Target, a SET domain-containing protein from Erysiphaceae (possibly a single domain of it): MEPVEAVAIVKSMAIVLKPSYADVVRGTLNRISELHQSPIKAVQSSPGFILFDNDIFEVRKTLHKGFGAFATRDIDEGAIILTEKPLMKAENMTIYYEFEKLSYQQRQEYCNLAFWEKLGPAPIAIFKTNRFEITRAIGGIFPKSSRFNHSCHPYATCTYTYEEVEDTLIVTAIKKIMKGDEITISYTNTPSTLPENYGFECDCPNCATTTTNNYNFRNFEKKDR

Starting minibinder, 63 residues: MSDEEKIVRALEILRKLLGRDPAEIADSIYVDEDGYVVLRIEGFEYHFDPEANNLLKRFASEP

Backbone model:
């Protein structure tokens, strides 16, 4: 069999068929830029806008923390307030690949999540800000559960459990919650890490009472990140 | 957090989730090499991350 141009053509096609990681990243960033330009993507930013509600709580726009979840009735300790399947699951190294598997609607839902911009490019920053631990290596994105803000233990009103068999996140009240109260979870037991990981300082009763009036904000900003 | 503090936190949270005292019903409780509290209760394993205050529930995968 003689060498023919067909071998060179197949070689050229094989090279084109596998995008590099850099090509995937560039494609993702362009797609996100296009989503930000879409009028359909615009989310009402007015305080009081209701993003989601059920017969237990509502998620509404606040003045200071973006969205927050607020009880619409009294909730007993031990009550399940939300069950949710993941929008996306990924390891840190696969975020771009998993994002590209999402549908257009799912990408809009993902990109509508709040994020700390210093954690990296938007797809990475959104994931790192909003992920829930599914396994020790795998994080999941749960858009509704992501709207619960932080309170430190013991002030957080809810906790979450990922049930592996059902592939489901379950949010459960760990104390009585009165109608109108904000529903919160604990992001960390080390609140000094919240500014670098989430871009805010905790204002729970414990953290608020330990803050001095003469806090030097400039020195805090000089901390190497 | 000491291992004892991690276990106490896990027990406090699980008691509220289960409605029963996990210390009385767990077959085993220990802190693993990654710092997670692992509890075996009634054919399930609960893995508690004391830093994030979250729980993973799975079937116990024992032979």
């Amino acid at each position: 069999m003689e060498p023919v141009e067909a071998v060179a053509i197949v070689k050229s096609m094989a090279i084109v068929l596998k995008p590099s990681y850099a090509d995937v990243v560039r494609g993702t960033l362009n797609r996100i830029s296009e989503l930000h330009q879409s009028p359909i993507k615009a989310v009402q930013s007015s305080p009081g806008f209701i993003l989601f509600d059920n017969d237990i709580f509502e998620v509404r726009k606040t003045l200071h923390k973006g969205f927050g979840a607020f009880a619409t009735r009294d909730i007993d300790e031990g009550a399940i307030i939300l069950t949710e399947k993941p929008l996306m699951k990924a390891e840190n190294m696969t975020i771009y690949y998993e994002f590209e598997k999402l549908s257009y609607q799912q990408r809009q839902e993902y990109c509508n999540l709040a994020f700390w911009e210093k954690l990296g490019p938007a797809p990475i920053a959104i994931f790192k800000t909003n992920r829930f631990e599914i396994t020790r290596a795998i994080g999941g994105i749960f858009p509704k559960s992501s709207r619960f803000n932080h309170s430190c233990h013991p002030y957080a009103t809810c906790t979450y459990t990922y049930e592996e068999v059902e592939d489901t996140l379950i949010v459960t009240a760990i104390k009585k919650i009165m109608k109108g109260d904000e529903i919160t979870i604990s992001y960390t037991n080390t609140p000094s890490t919240l500014p670098e990981n989430y871009g805010f300082e905790c204002d729970c009763p414990n953290c608020a009472t330990t803050t001095t009036n003469n806090y030097n904000f400039r020195n805090f900003e000089k901390k190497d990140r | 957090m000491s291992d004892e503090e991690k276990i106490v936190r896990a027990l406090e949270i699980l008691r509220k989730l289960l409605g029963r005292d996990p210390a009385e019903i767990a077959d085993s409780i220990y802190v693993d090499e990654d710092g997670y509290v692992v509890l075996r209760i009634e054919g399930f394993e609960y893995h508690f991350d004391p830093e994030a205050n979250n729980l993973l529930k799975r079937f116990a995968s024992e032979p």

The site centres on the target strand T159 to E163 and the helical residues E164 and V165 that follow it. Binder strand 4 (N53 to F59) runs alongside, pairing backbone to backbone. Binder strands 1 to 3 face the target loop E133 to R136, the binder loop at P50 and E51 meets target N189 and T190, and helix 1 lies against target E77, H153, T159, T172 and I174. Throughout, residues numbered above 63 belong to the target and the rest to the binder.

All structures and binding effects described here are computed, and none is measured. Each design is made from the running best, initially the starting sequence, and compared with it. Only predicted gains are carried forward.

## Design 1: N54V

N54V is predicted to impair binding severely. On strand 4, N54 hydrogen-bonds to target E133 and Y160 and rests against Y160. With valine, the model finds no reliable placement for the binder, which suggests that this position needs the hydrogen bonding of an amide side chain.

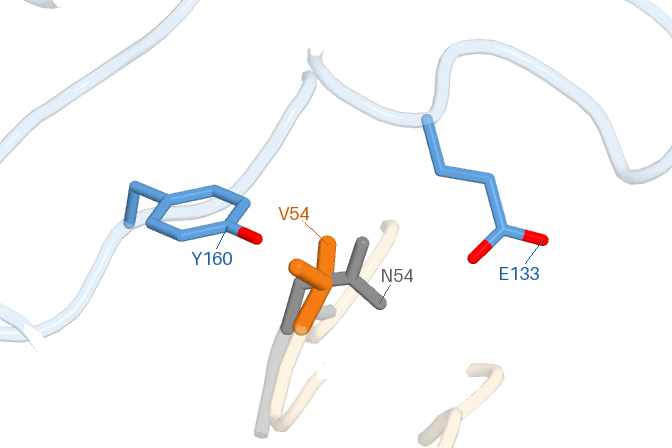
N54V laid onto the earlier design's pose, with the old side chain gray, the new one orange, and target E133 and Y160 blue. The close-ups each come from a single predicted structure, whose polar contacts are dashed; the discussion ignores those that don't recur across predictions.

## Design 2: F59P

F59P gives a large predicted gain and enters the running best. At the end of strand 4, either residue lies against target V165, while binder I13 gains contact with T159. The compact, rigid proline may suit the strand's end better, although the contacts alone do not explain so large an effect.

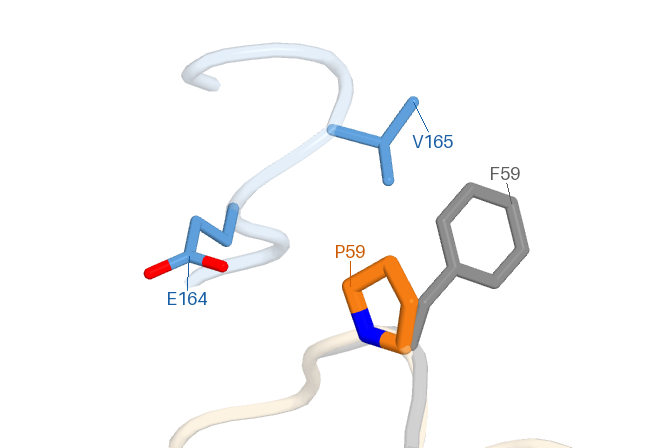
F59P beside target E164 and V165.

## Design 3: Y36L

Y36L is predicted to weaken binding. The tyrosine on strand 2 hydrogen-bonds to target E133 and packs against both E133 and R136. Leucine only grazes R136, and the salt bridge from binder D32 to R136 also disappears. This charged loop seems to favor a broad ring with a polar tip.

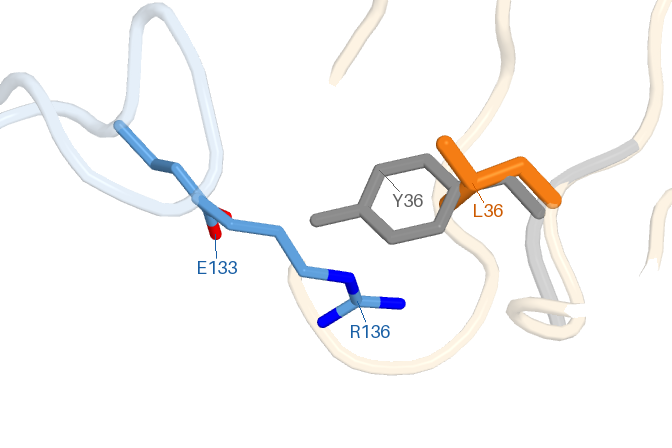
Y36L with target E133 and R136.

## Design 4: R9L

R9L leaves predicted binding about the same, so R9 stays. Leucine on helix 1 still touches target H153 but gives up arginine's hydrogen bonds to H153 and N189, and binder K16 loses contact with E77. Those interactions appear to add little on balance.

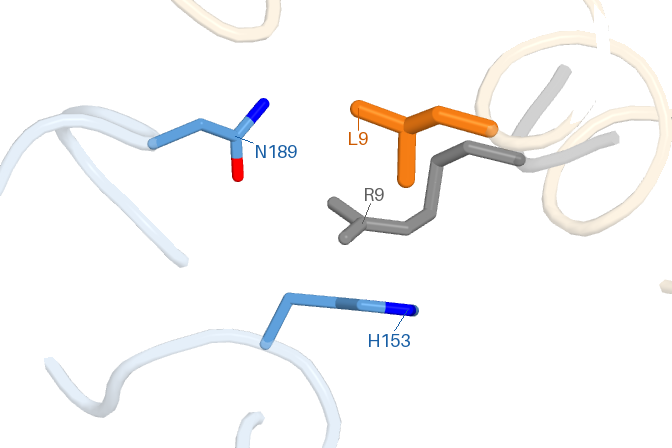
R9L near target H153 and N189.

## Design 5: N53Y+L55I

With N53Y+L55I the modelled interface improves, and both strand 4 changes are carried forward. Y53 trades asparagine's hydrogen bonds to target S186 and N189 for packing against H153 and N189, keeping the backbone bond to T159. I55, like leucine, pairs with the backbone of Y160 and Y162 and touches T161.

Among other shifts, binder L56 moves from Y162 to E133 and I134, and I13 leaves T159. The larger ring or isoleucine's preference for strands could be responsible, but their effects cannot be separated.

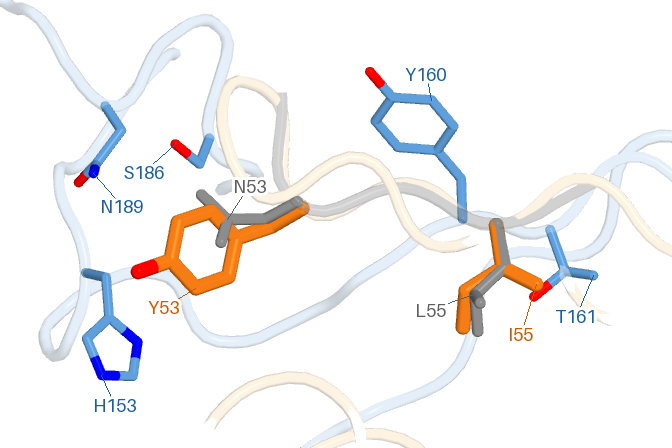
N53Y+L55I with target H153, Y160, T161, S186 and N189.

## Design 6: L17G

L17G brings a predicted loss. Leucine on helix 1 covers target T159 and T172, whereas glycine scarcely reaches T172 and I174. Binder K16 and E51 lose hydrogen bonds, although Y53 gains contacts. Removing the side chain probably leaves a gap and may also loosen the helix.

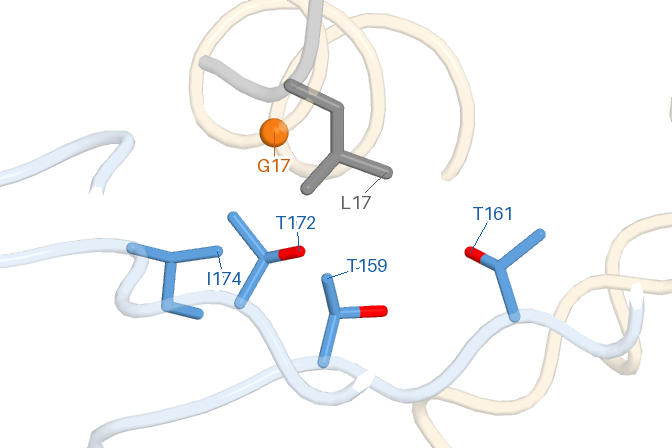
L17G facing target T159, T161, T172 and I174.

## Design 7: I55L+K57V

I55L+K57V makes the design much less likely to bind, by the model. Both positions keep their backbone pairing, and L55 still touches target T161. V57 also meets T161 but lacks lysine's salt bridge and packing with E163. Losing that charge pair is a plausible cause, though the return to leucine at 55 may contribute.

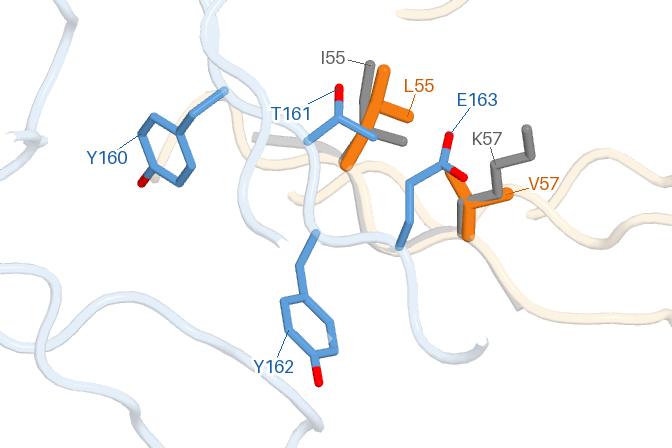
I55L+K57V along target Y160, T161, Y162 and E163.

## Design 8: L17V

L17V is predicted to strengthen binding and joins the running best. Valine keeps the contact with target T172 and gives up T159, which binder I13 now covers. Taken with the glycine result, this suggests that position 17 needs some hydrophobic bulk, but that a shorter side chain than leucine lets the helix settle better.

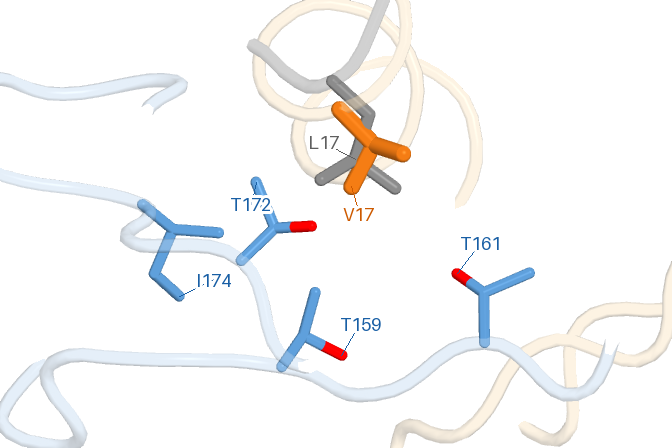
L17V facing target T159, T161, T172 and I174.

## Design 9: I55S

I55S causes a large predicted loss. Isoleucine sits in the middle of the paired strand, bonded through its backbone to target Y160 and Y162 and lying against T161. The serine variant has no dependable bound structure. A small polar residue probably supports neither the packing nor the strand shape as well.

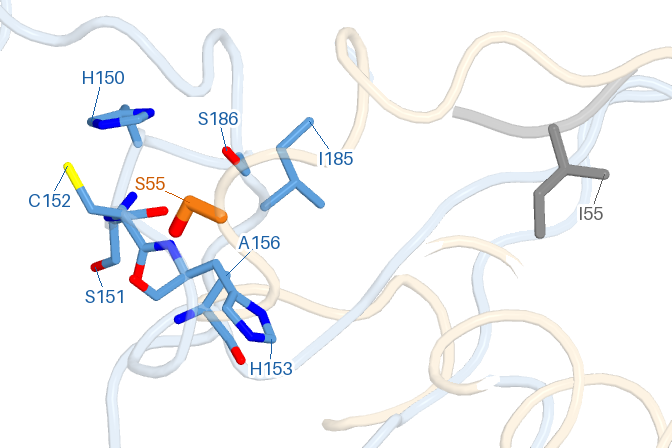
I55S laid onto the earlier design's pose, with target residues including H153, A156, I185 and S186.

## Design 10: D49N

D49N is predicted to improve binding and is kept. On strand 3, aspartate places a negative charge close to target E133. Asparagine is similar in shape but neutral, and it hydrogen-bonds to E133, so a likely repulsion becomes an attraction. Nearby contacts also shift, with binder R9 gaining a hydrogen bond to H153 and E51 packing against T188 instead of N189.

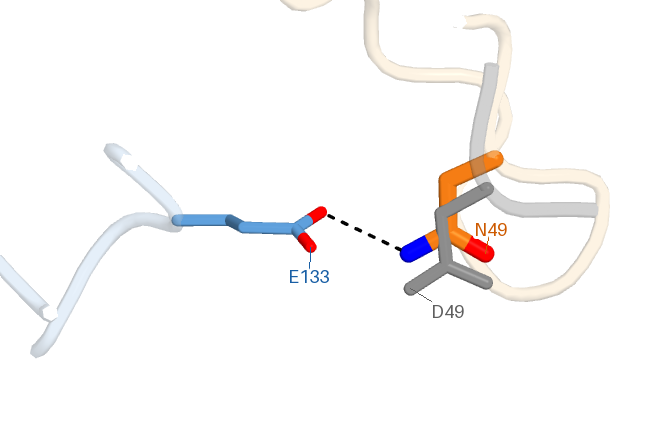
D49N beside target E133.

## Design 11: H47E

H47E makes little predicted difference and is not adopted. On strand 3, histidine's hydrogen bond to target R136 becomes a salt bridge, and binder R58 no longer sits close to that arginine. With binder D32 and D34 already nearby, another acid may have little to add.

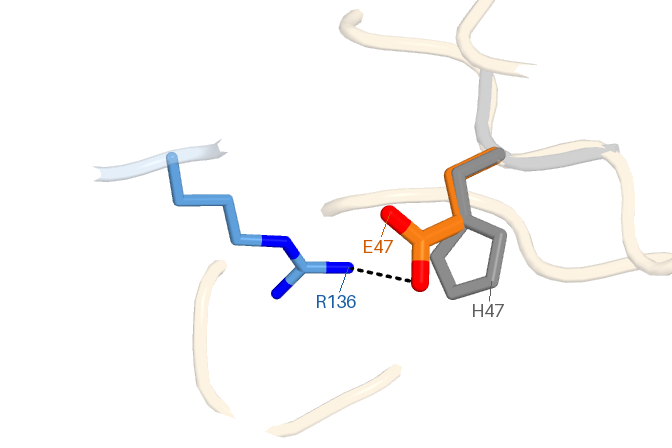
H47E beside target R136.

## Design 12: D27E

With D27E the modelled interface is essentially unchanged, and D27 remains. Neither acid makes lasting contact with the target from this strand 1 position, consistent with the extra length having little effect.

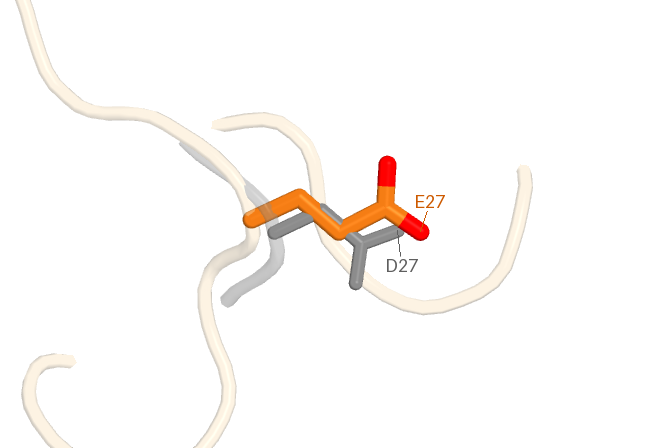
D27E, with no target residue close enough to be drawn.

## Design 13: E51H

E51H is predicted to be roughly neutral and is set aside. The loop glutamate touches target T188 and hydrogen-bonds to it and to the backbone of N189. Histidine retains only the separate backbone-to-backbone bond with N189, which suggests that the glutamate side chain is dispensable.

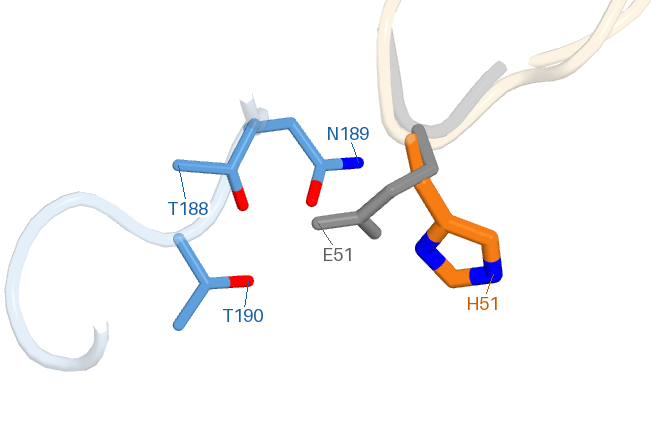
E51H with target T188, N189 and T190.

## Design 14: E51T

E51T leaves the design about as likely to bind, by the model, so E51 stays. Threonine preserves the packing against target T188 and the main-chain bond with N189, but not glutamate's other hydrogen bonds. Again, those bonds seem to matter little.

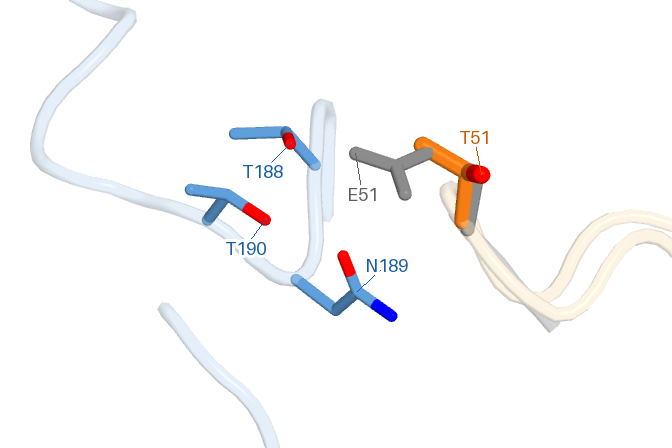
E51T with target T188, N189 and T190.

## Design 15: N49S+N54E

With N49S+N54E the modelled interface deteriorates sharply. Both asparagines hydrogen-bond to target E133 in the running best, and N54 also touches Y160. The variant cannot be placed with confidence. Glutamate may be repelled by E133 and serine may be too short to reach it, but neither change is tested alone.

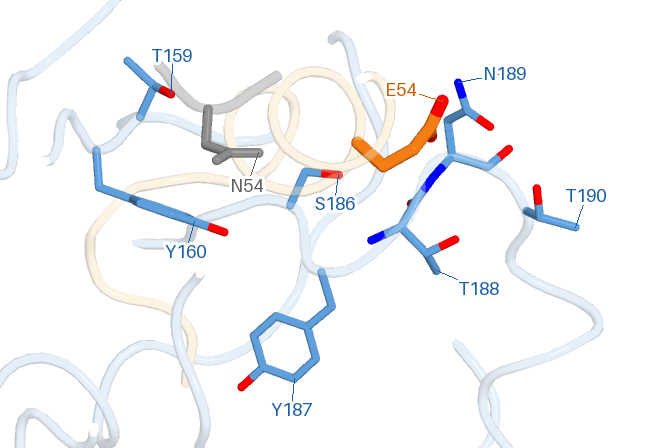
N54E laid onto the earlier design's pose, with target T159, Y160 and S186 to T190.

## Design 16: D32E+P59V

D32E+P59V is predicted to weaken binding greatly. Beforehand, D32 on strand 1 forms a salt bridge with target R136, and P59 rests on V165. Afterwards no trustworthy bound arrangement emerges. Losing proline would fit its earlier benefit, but the longer acid could also be at fault.

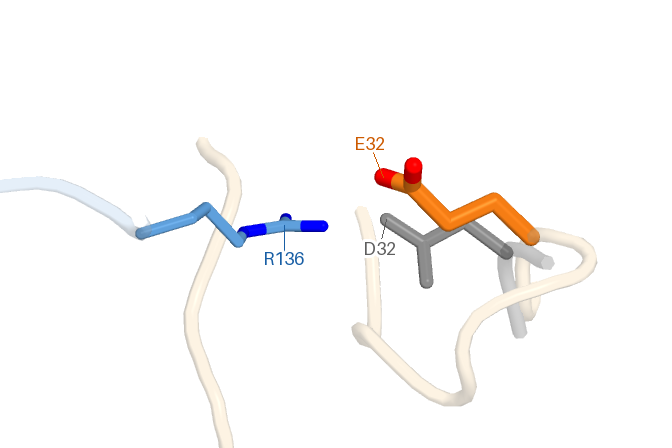
D32E laid onto the earlier design's pose, near target R136.

## Design 17: E51P

E51P is predicted to impair binding and is dropped. Proline keeps the main-chain bond with target N189, packs against that residue and adds a backbone bond to S186. However, the T188 contacts go, as does the bond from binder N49 to E133. Since histidine and threonine are tolerated here, the likely cost is that proline's rigidity reshapes the loop.

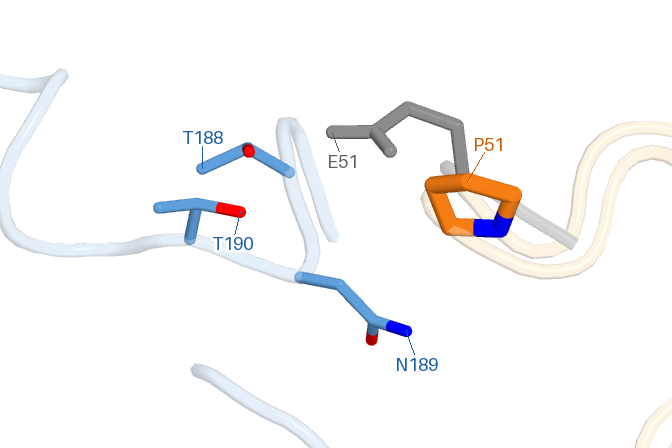
E51P with target T188, N189 and T190.

## The overall best design

The best design is design 10, which carries L17V+D49N+N53Y+L55I+F59P. It is predicted to bind far better than the start, and its interface is modelled with confidence.

Final sequence: MSDEEKIVRALEILRKVLGRDPAEIADSIYVDEDGYVVLRIEGFEYHFNPEAYNILKRPASEP

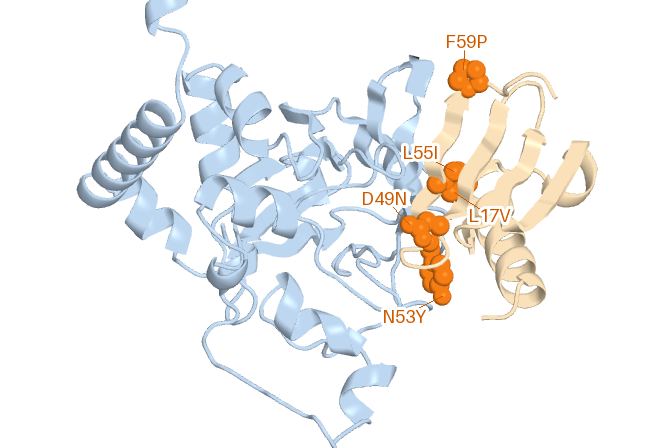
The whole final complex, with the target pale blue, the binder pale orange, and side chains that differ from the start as orange spheres.

## What this target wants from a binder

The predictions favor a binder strand paired with target T159 to E164 and supported by suitable side chains. These are asparagine at 54 for E133 and Y160, a hydrophobic residue such as isoleucine at 55 against T161, and proline at 59 against V165. Tyrosine at 53 and lysine at 57, opposite E163, also appear favorable, though the evidence comes only from paired changes.

At the target's E133 to R136 loop, the model prefers tyrosine at 36 and a neutral amide at 49, with binder D32 and D34 meeting R136. On helix 1, it favors valine at 17 over both leucine and glycine. Positions 9, 27 and 47 tolerate the replacements tried, and 51 accepts histidine or threonine.

The predictions argue against an acid next to target E133, valine at 54, serine at 55, leucine at 36, glycine at 17 and proline in the loop at 51.